User: A phenylalanine on a loop marks the site I am studying on a Suppressor of fused-like domain-containing protein from Alphaproteobacteria. How does my 65-residue minibinder sit against it?

The target sequence is MAVSEENKSLARYLKDVTQGSPTVTKYWDDAHVSDIDIMIIKDAPAKGVSTYASLALSDVRTGLTSGGKALGVEIVLALATDCAEGANMIATCGFSIKKGEVVPTPGAIIPRVLELYGDGRDMKHAMLISPFLWELETQTFPAKTVAWLQVLPISDPERDYALANGPEALEDLFEEHQIDVFDIDRPSVL

The starting binder is MRRSSSDFDDDDSAFRRALARRLYYQRREERLLEMMRVFADVMGPPFVLALLFRLLFGDDAFRRR

Predicted starting complex, target first:
């Protein structure tokens, strides 16, 4: 199975922007029916904080368009945690998108992506936000436009707040409290 | 008489909060504008107008000195 030229270009773009030594690992869903490739860039954007990015997720047909062209989405995550935990979280998000359980738009919430790892942890879910890593720019190809969204861990009360007040209101609280967005073990702001 | 275990984690947390400030918080408005451009078809005019209002008036008190 050949990787498309578009997906090779996206992989090169991400490698060039991060200037890291990435590794790519395949992750399978629980049923071993579907898989996703995750690029892992260790200690980027900073020492102790690693980046995880989806590959080829933008091929998933979501029905989204931008300027009349099909819009695909890739996701990115940055966490100060071990690579197995970070990669499992973003892969879980990717599977929710691949299965059509979530349409990947700004503010979309992906439930229970950290349930197994967060037994004593406040962070349970993910919210998709505008990317802040690497100044990742939307990429345009003849057949599709590809946008990046960033995965941000959130708690139960934070999810409820975003659903009631909008995702931007939750981000206002994050800014007001200056939360450590890289800390999967951070306390809920609420 | 209160002991704080968080005192042992302050350096790592402070470093990451400073990183979040530089990467996430300081450039949030720029990123919201890009998201409006890319996702406008999905988000609709009322959402775009709400974001524009927020960007135009949300920082006004901060700039008044």
């Amino acid at each position: 199975m050949a990787v498309s030229e578009e997906n090779k270009s996206l992989a090169r773009y991400l490698k060039d922007v991060t200037q890291g030594s990435p590794t790519v690992t395949k992750y399978w869903d629980d049923a071993h029916v579907s898989d996703i490739d995750i690029m892992i860039i260790k200690d980027a954007p900073a020492k102790g904080v690693s980046t995880y990015a989806s590959l080829a997720l933008s091929d998933v047909r979501t029905g989204l368009t931008s300027g009349g062209k099909a819009l695909g989405v890739e996701i990115v995550l940055a966490l100060a945690t071990d690579c197995a935990e970070g990669a499992n979280m973003i892969a879980t998000c990717g599977f929710s998108i691949k299965k059509g359980e979530v349409v990947p738009t700004p503010g979309a919430i992906i439930p229970r992506v950290l349930e197994l790892y967060g037994d004593g942890r406040d962070m349970k879910h993910a919210m998709l936000i505008s990317p802040f890593l690497w100044e990742l720019e939307t990429q345009t190809f003849p057949a599709k436009t590809v946008a990046w969204l960033q995965v941000l861990p959130i708690s139960d009360p934070e999810r409820d707040y975003a659903l009631a007040n909008g995702p931007e209101a939750l981000e206002d609280l994050f800014e007001e409290h200056q939360i450590d967005v890289f800390d999967i073990d951070r306390p809920s702001v609420l | 008489m209160r002991r704080s275990s968080s005192d042992f984690d302050d350096d790592d947390s402070a470093f990451r909060r400073a990183l979040a400030r530089r990467l996430y918080y300081q450039r949030r408005e720029e990123r919201l504008l890009e998201m409006m451009r890319v996702f406008a078809d999905v988000m609709g005019p009322p959402f775009v107008l709400a974001l524009l209002f927020r960007l135009l008036f949300g920082d006004d008190a901060f700039r008044r000195r």

Reply: All structures and outcomes here are computed, not measured, with each mutation judged by how its predicted interface scores.

That target residue, Phe132, lies against Tyr24 and Arg31 on the binder's long first helix. Farther along, binder Phe39 sits in a largely hydrophobic pocket formed by target Leu71, Val73, Thr105, Pro106, Ala147 and Leu149. Earlier in the helix, binder Arg16 makes a salt bridge to target Asp180. The second helix passes the target's acidic Glu168 and Asp172.

User: What happens with tryptophan in place of Leu23 and methionine in place of Phe39?

Reply: This variant is inferior by the score, so the starting sequence remains the working design. Leu23 originally touches target Pro45 and Phe39 occupies the pocket, but the variant cannot be placed reliably on the target. Losing the ring or adding bulk at position 23 could be responsible.

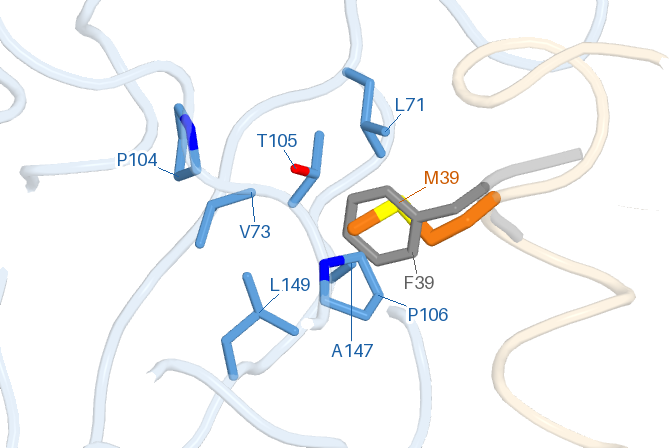
Methionine in place of Phe39 near target Leu71, Pro106 and Leu149, with the old side chain gray, the new one orange and target residues blue. These views use one predicted model apiece and draw its polar contacts as dashes; only those that persist from model to model count as bonds in the text.

User: And arginine in place of Ala50?

Reply: It is predicted to boost binding and joins the working design. Alanine, on the second helix, has no lasting contact, whereas arginine reaches target Glu168 and forms a salt bridge. A long, positive side chain probably suits this acidic surface.

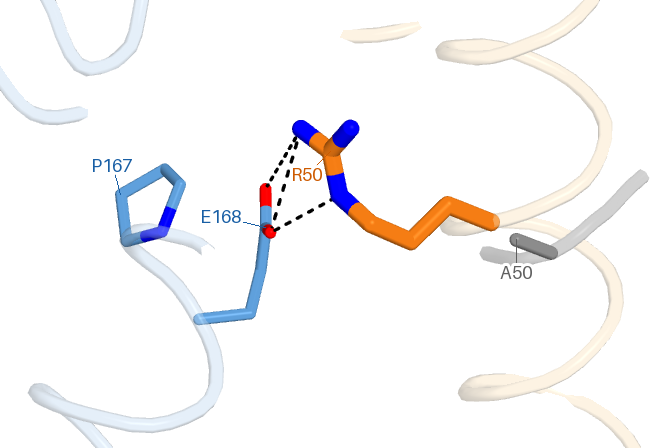
Arginine in place of Ala50, beside target Pro167 and Glu168.

User: What about tyrosine in place of Phe39?

Reply: The score is essentially level, and phenylalanine stays. Tyrosine keeps the contacts with target Leu71, Pro106, Ala147 and Leu149 but loses Val73. The pocket seems to accept either ring, with no evident reward for the hydroxyl.

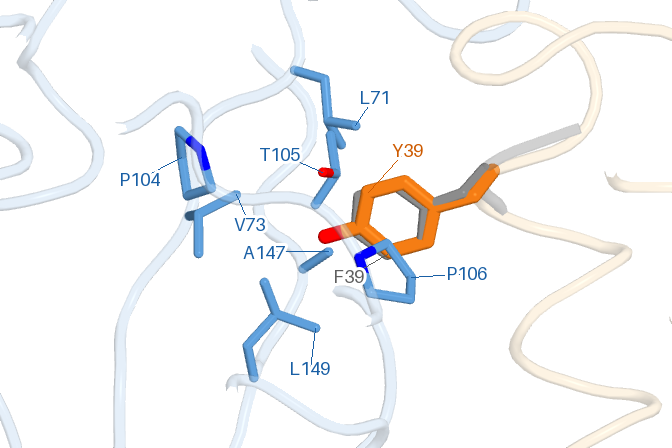
Tyrosine in place of Phe39, among target Leu71, Val73, Pro106, Ala147 and Leu149.

User: Suppose we put tryptophan in place of Tyr24 and alanine in place of Val42?

Reply: That variant is superior by the score, and both mutations carry forward. Tryptophan still touches target Phe132, Glu171 and Val181, gives up Ile129, and adds Phe174 and Glu175. The hydrogen bond shifts from Glu171 to Glu175. Alanine rests against target Leu64, as valine does. The larger ring plausibly covers this patch better, but neither mutation is tested alone, so the credit belongs to the pair.

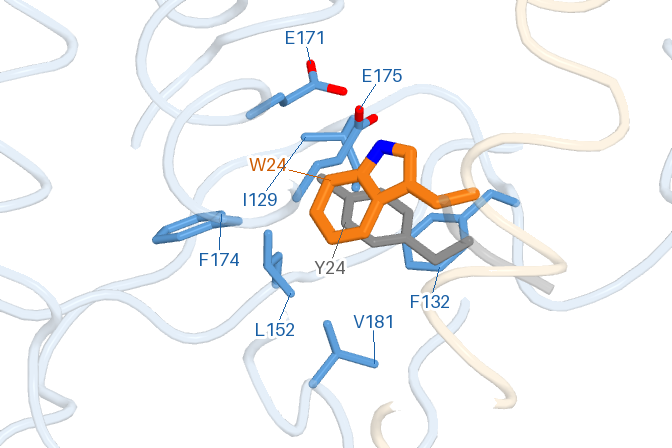
Tryptophan in place of Tyr24, with target Phe132, Glu171, Phe174, Glu175 and Val181.

User: How does histidine in place of Arg27 fare?

Reply: Predicted binding hardly moves, so arginine remains. In this comparison, Arg27 on the first helix only grazes target Trp134 and Glu135, and histidine makes no consistent contact. There may be little to lose.

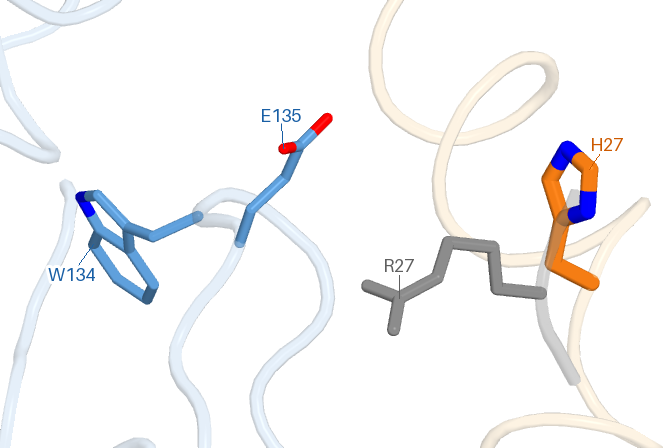
Histidine in place of Arg27, near target Trp134 and Glu135.

User: And arginine in place of Tyr25?

Reply: By the score it is superior, and it enters the working design. Although Tyr25 touches the target in the starting complex, it has no stable contact by this stage. Arginine lies against target Glu175 and forms a salt bridge, while neighboring binder Trp24 gains a hydrogen bond to target Glu171. Matching the charge of the target's acidic helix is a likely reason for the gain.

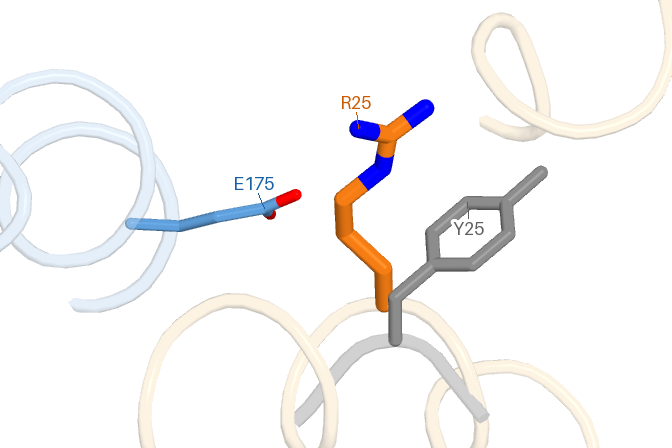
Arginine in place of Tyr25, beside target Glu175.

User: What does alanine in place of Asp12 do?

Reply: It leaves the score about where it is and is not adopted. Neither side chain, early in the first helix, holds a contact with the target.

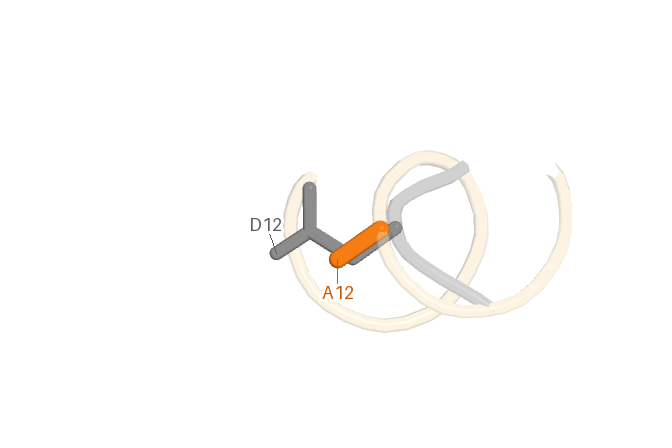
Alanine in place of Asp12, with no target residue close enough to draw.

User: What about arginine in place of Glu34?

Reply: The result is roughly a tie, so Glu34 stays. From the first helix, glutamate hydrogen bonds to the backbone and side chain of target Thr138. Arginine exchanges those bonds for a salt bridge to target Glu137, apparently an even trade.

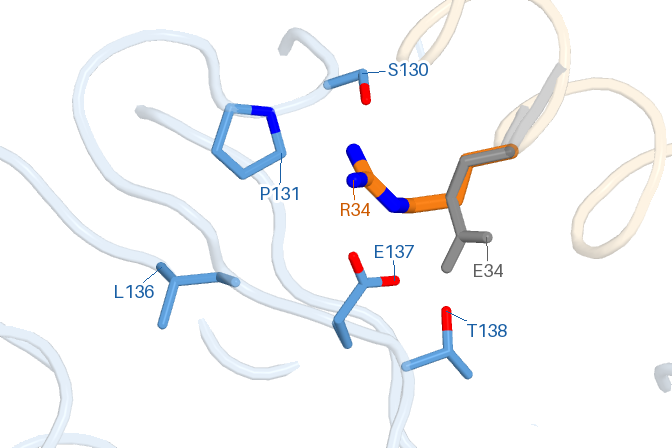
Arginine in place of Glu34, near target Glu137 and Thr138.

User: And lysine in place of Ala14, together with arginine in place of Glu34?

Reply: Predicted binding is again about the same, and neither is kept. Position 14 does not engage the target with either residue. Arg34 loses the Thr138 bonds and here only brushes the target around Ser130 and Glu137, suggesting that its salt bridge is not dependable.

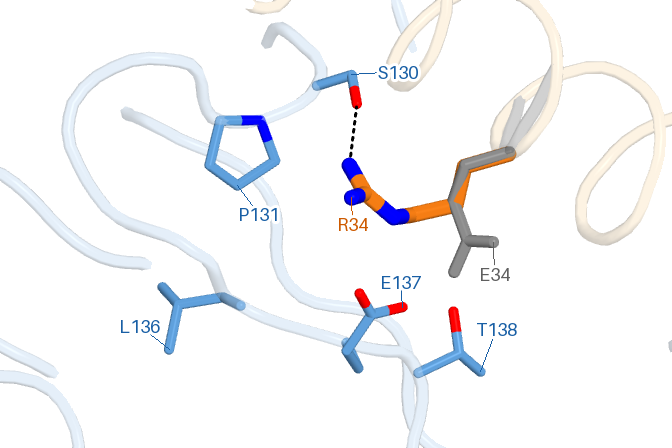
Arginine in place of Glu34, with target Ser130, Pro131, Leu136, Glu137 and Thr138.

User: What if arginine in place of Glu34 comes with proline in place of Asp59?

Reply: This variant scores on a par with the working design, which stands. Arg34 trades target Thr138 for a hydrogen bond to Ser130 and a salt bridge to Glu137. In a binder loop, Pro59 just reaches target Asp172, where aspartate has no firm contact. These different partners bring no clear advantage.

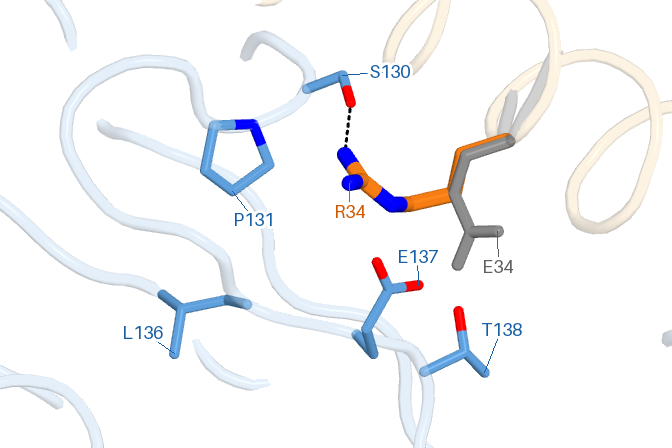
Arginine in place of Glu34, near target Ser130, Glu137 and Thr138.

User: How about serine in place of Phe39?

Reply: It is predicted to diminish binding sharply and is dropped. Phenylalanine nestles among target Leu71, Thr105, Pro106, Ala147 and Leu149, while the serine variant has no trustworthy bound arrangement. A small polar group probably leaves the pocket unfilled. Since tyrosine is tolerated, the position appears to favor an aromatic ring.

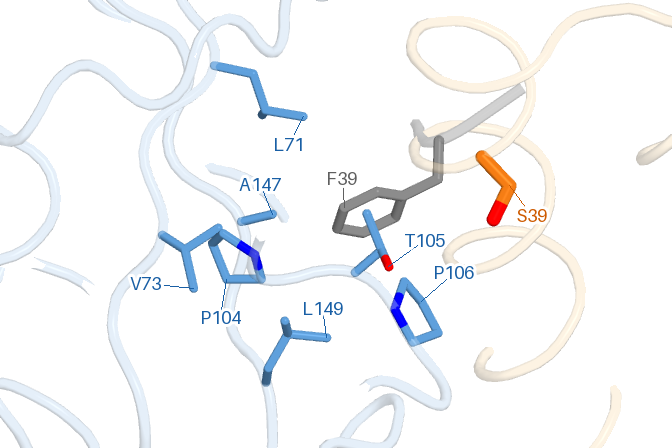
Serine in place of Phe39, with target Leu71, Thr105, Pro106, Ala147 and Leu149.

User: And glycine in place of Asp60?

Reply: There is no appreciable change in the score, and aspartate is retained. This loop position has no regular partner on the target before or after.

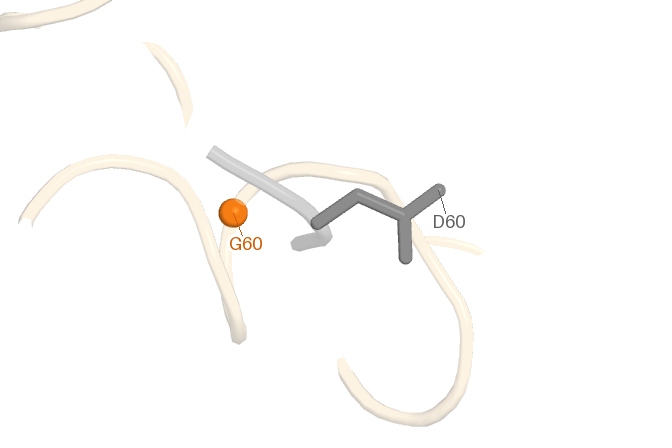
Glycine in place of Asp60, with the old binder overlaid on the new pose and no target residue near enough to draw.

User: What about proline in place of Phe8?

Reply: It is neutral by the score, so Phe8 stays. Neither residue maintains a target contact. Proline can disrupt a helix, but it may be tolerated this near the beginning of one.

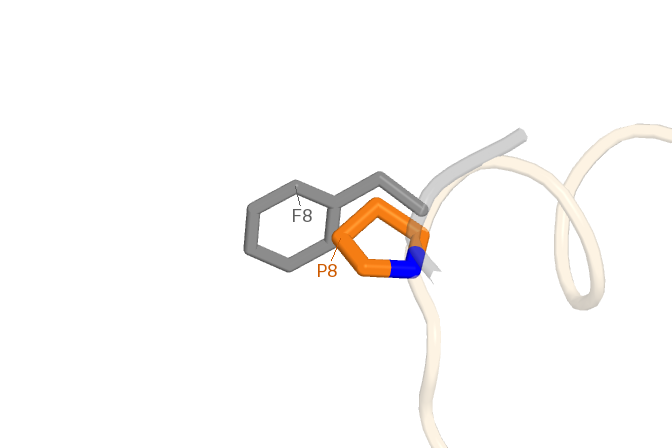
Proline in place of Phe8, with no target residue within drawing range.

User: Suppose we use tyrosine in place of Arg28 and methionine in place of Arg50?

Reply: Together they leave predicted binding much the same, and neither carries forward. Arg28 only skims target Asp172, and tyrosine finds no steady partner. Met50 still touches target Glu168 but cannot form the salt bridge. Meanwhile, binder Arg21 gains one with target Glu175, which might compensate. Alternatively, reach may matter at position 50 as well as charge.

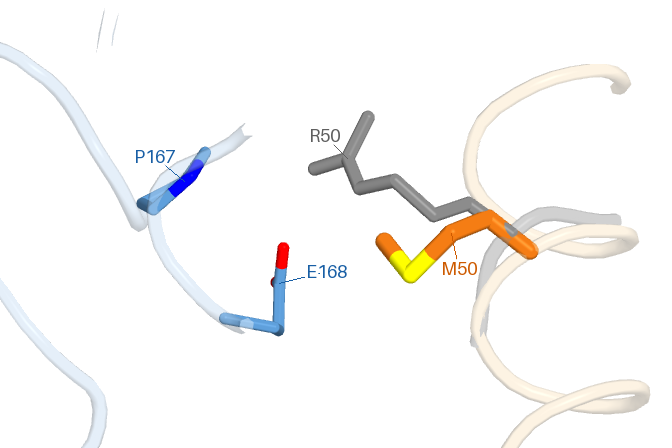
Methionine in place of Arg50, beside target Pro167 and Glu168.

User: What does proline in place of Asp59 do alone?

Reply: The score stays roughly flat, and the working design is unchanged. The loop residue goes from no persistent contact to a glancing one with target Asp172, apparently too little to matter.

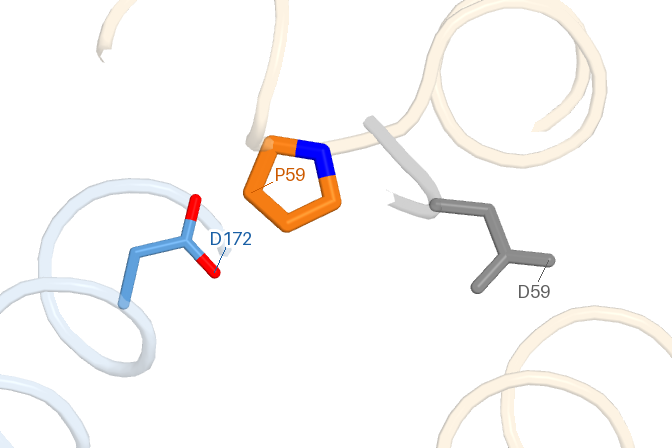
Proline in place of Asp59 near target Asp172, with the old binder overlaid on the new pose.

User: And isoleucine in place of Val38 with phenylalanine in place of Met43?

Reply: The pair is inferior by the score and is set aside. Ile38 preserves valine's backbone hydrogen bond to target Ser66 and its contacts with Leu71 and Thr138. Phe43 keeps target Thr105 and adds Pro106, but binder Phe47 loses its own contact with Pro106, and binder Arg31 loses a hydrogen bond to target Pro131. Crowding beside the pocket is possible, though the contacts do not clearly explain the decline.

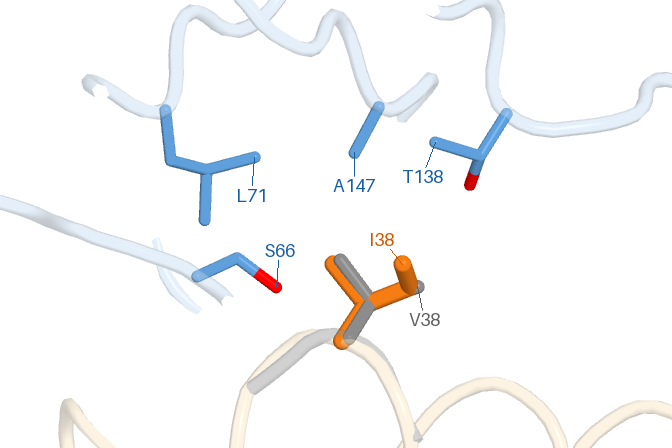
Isoleucine in place of Val38, among target Ser66, Leu71, Thr138 and Ala147.

User: What about glutamate in place of Arg31 and valine in place of Asp41?

Reply: These mutations are predicted to diminish binding, so both are left out. Arg31 hydrogen bonds to the backbone of target Ser130 and Pro131, lies against Phe132 and pairs with Glu171. Glutamate contacts only Ser130. Valine loses Asp41's hydrogen bond to the backbone of target Gly67 and scarcely reaches Thr65. Reversing a charge near Glu171 is plausibly unfavorable, but either mutation could contribute.

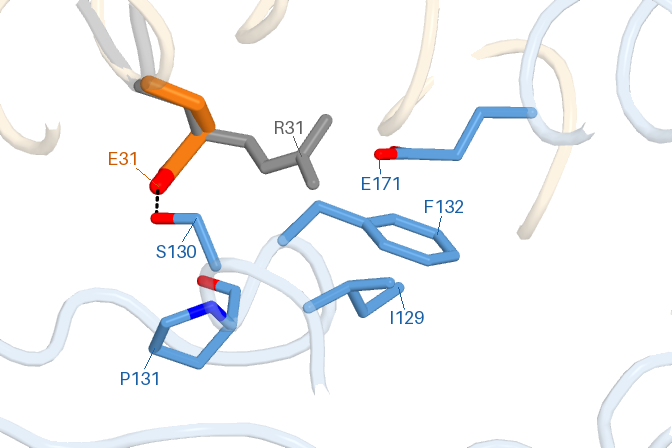
Glutamate in place of Arg31, near target Ser130, Pro131, Phe132 and Glu171.

User: Which design comes out best overall?

Reply: It is the one with tryptophan in place of Tyr24, arginine in place of Tyr25, alanine in place of Val42 and arginine in place of Ala50. It is far superior to the start by the score, and its interface is predicted with confidence.

Its sequence is MRRSSSDFDDDDSAFRRALARRLWRQRREERLLEMMRVFADAMGPPFVLRLLFRLLFGDDAFRRR

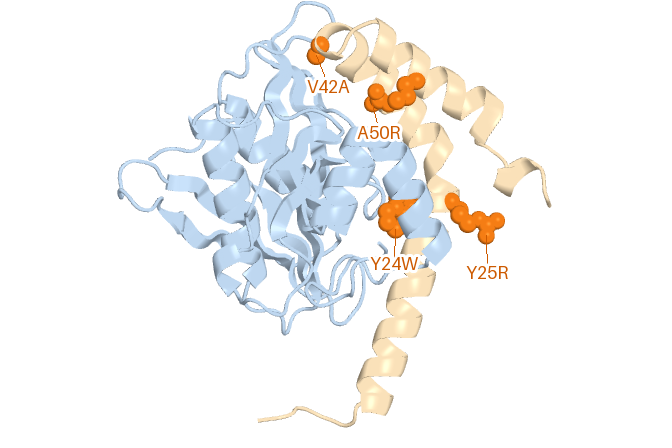
The whole final complex, with the target pale blue, the binder pale orange and side chains that differ from the start as orange spheres.

User: So what does this target want from a binder?

Reply: The predictions favor an aromatic ring, phenylalanine or tyrosine, at binder position 39, in the pocket around target Leu71, Pro106 and Leu149. They also favor tryptophan at position 24, against target Phe132 and Phe174, at least when paired with alanine at 42.

Along the target's acidic helix, they favor long, positive side chains: binder Arg25 for Glu175, Arg50 for Glu168 and probably Arg31 for Glu171. Methionine at 50 is tolerated in one paired variant. The mutations tried at binder positions 8, 12, 14, 27, 34, 59 and 60 make little difference.

The clearest thing to avoid is a small polar residue at 39. The predictions also disfavor three pairs whose individual effects are unresolved: tryptophan at 23 with methionine at 39, bulkier residues at both 38 and 43, and glutamate at 31 with valine at 41.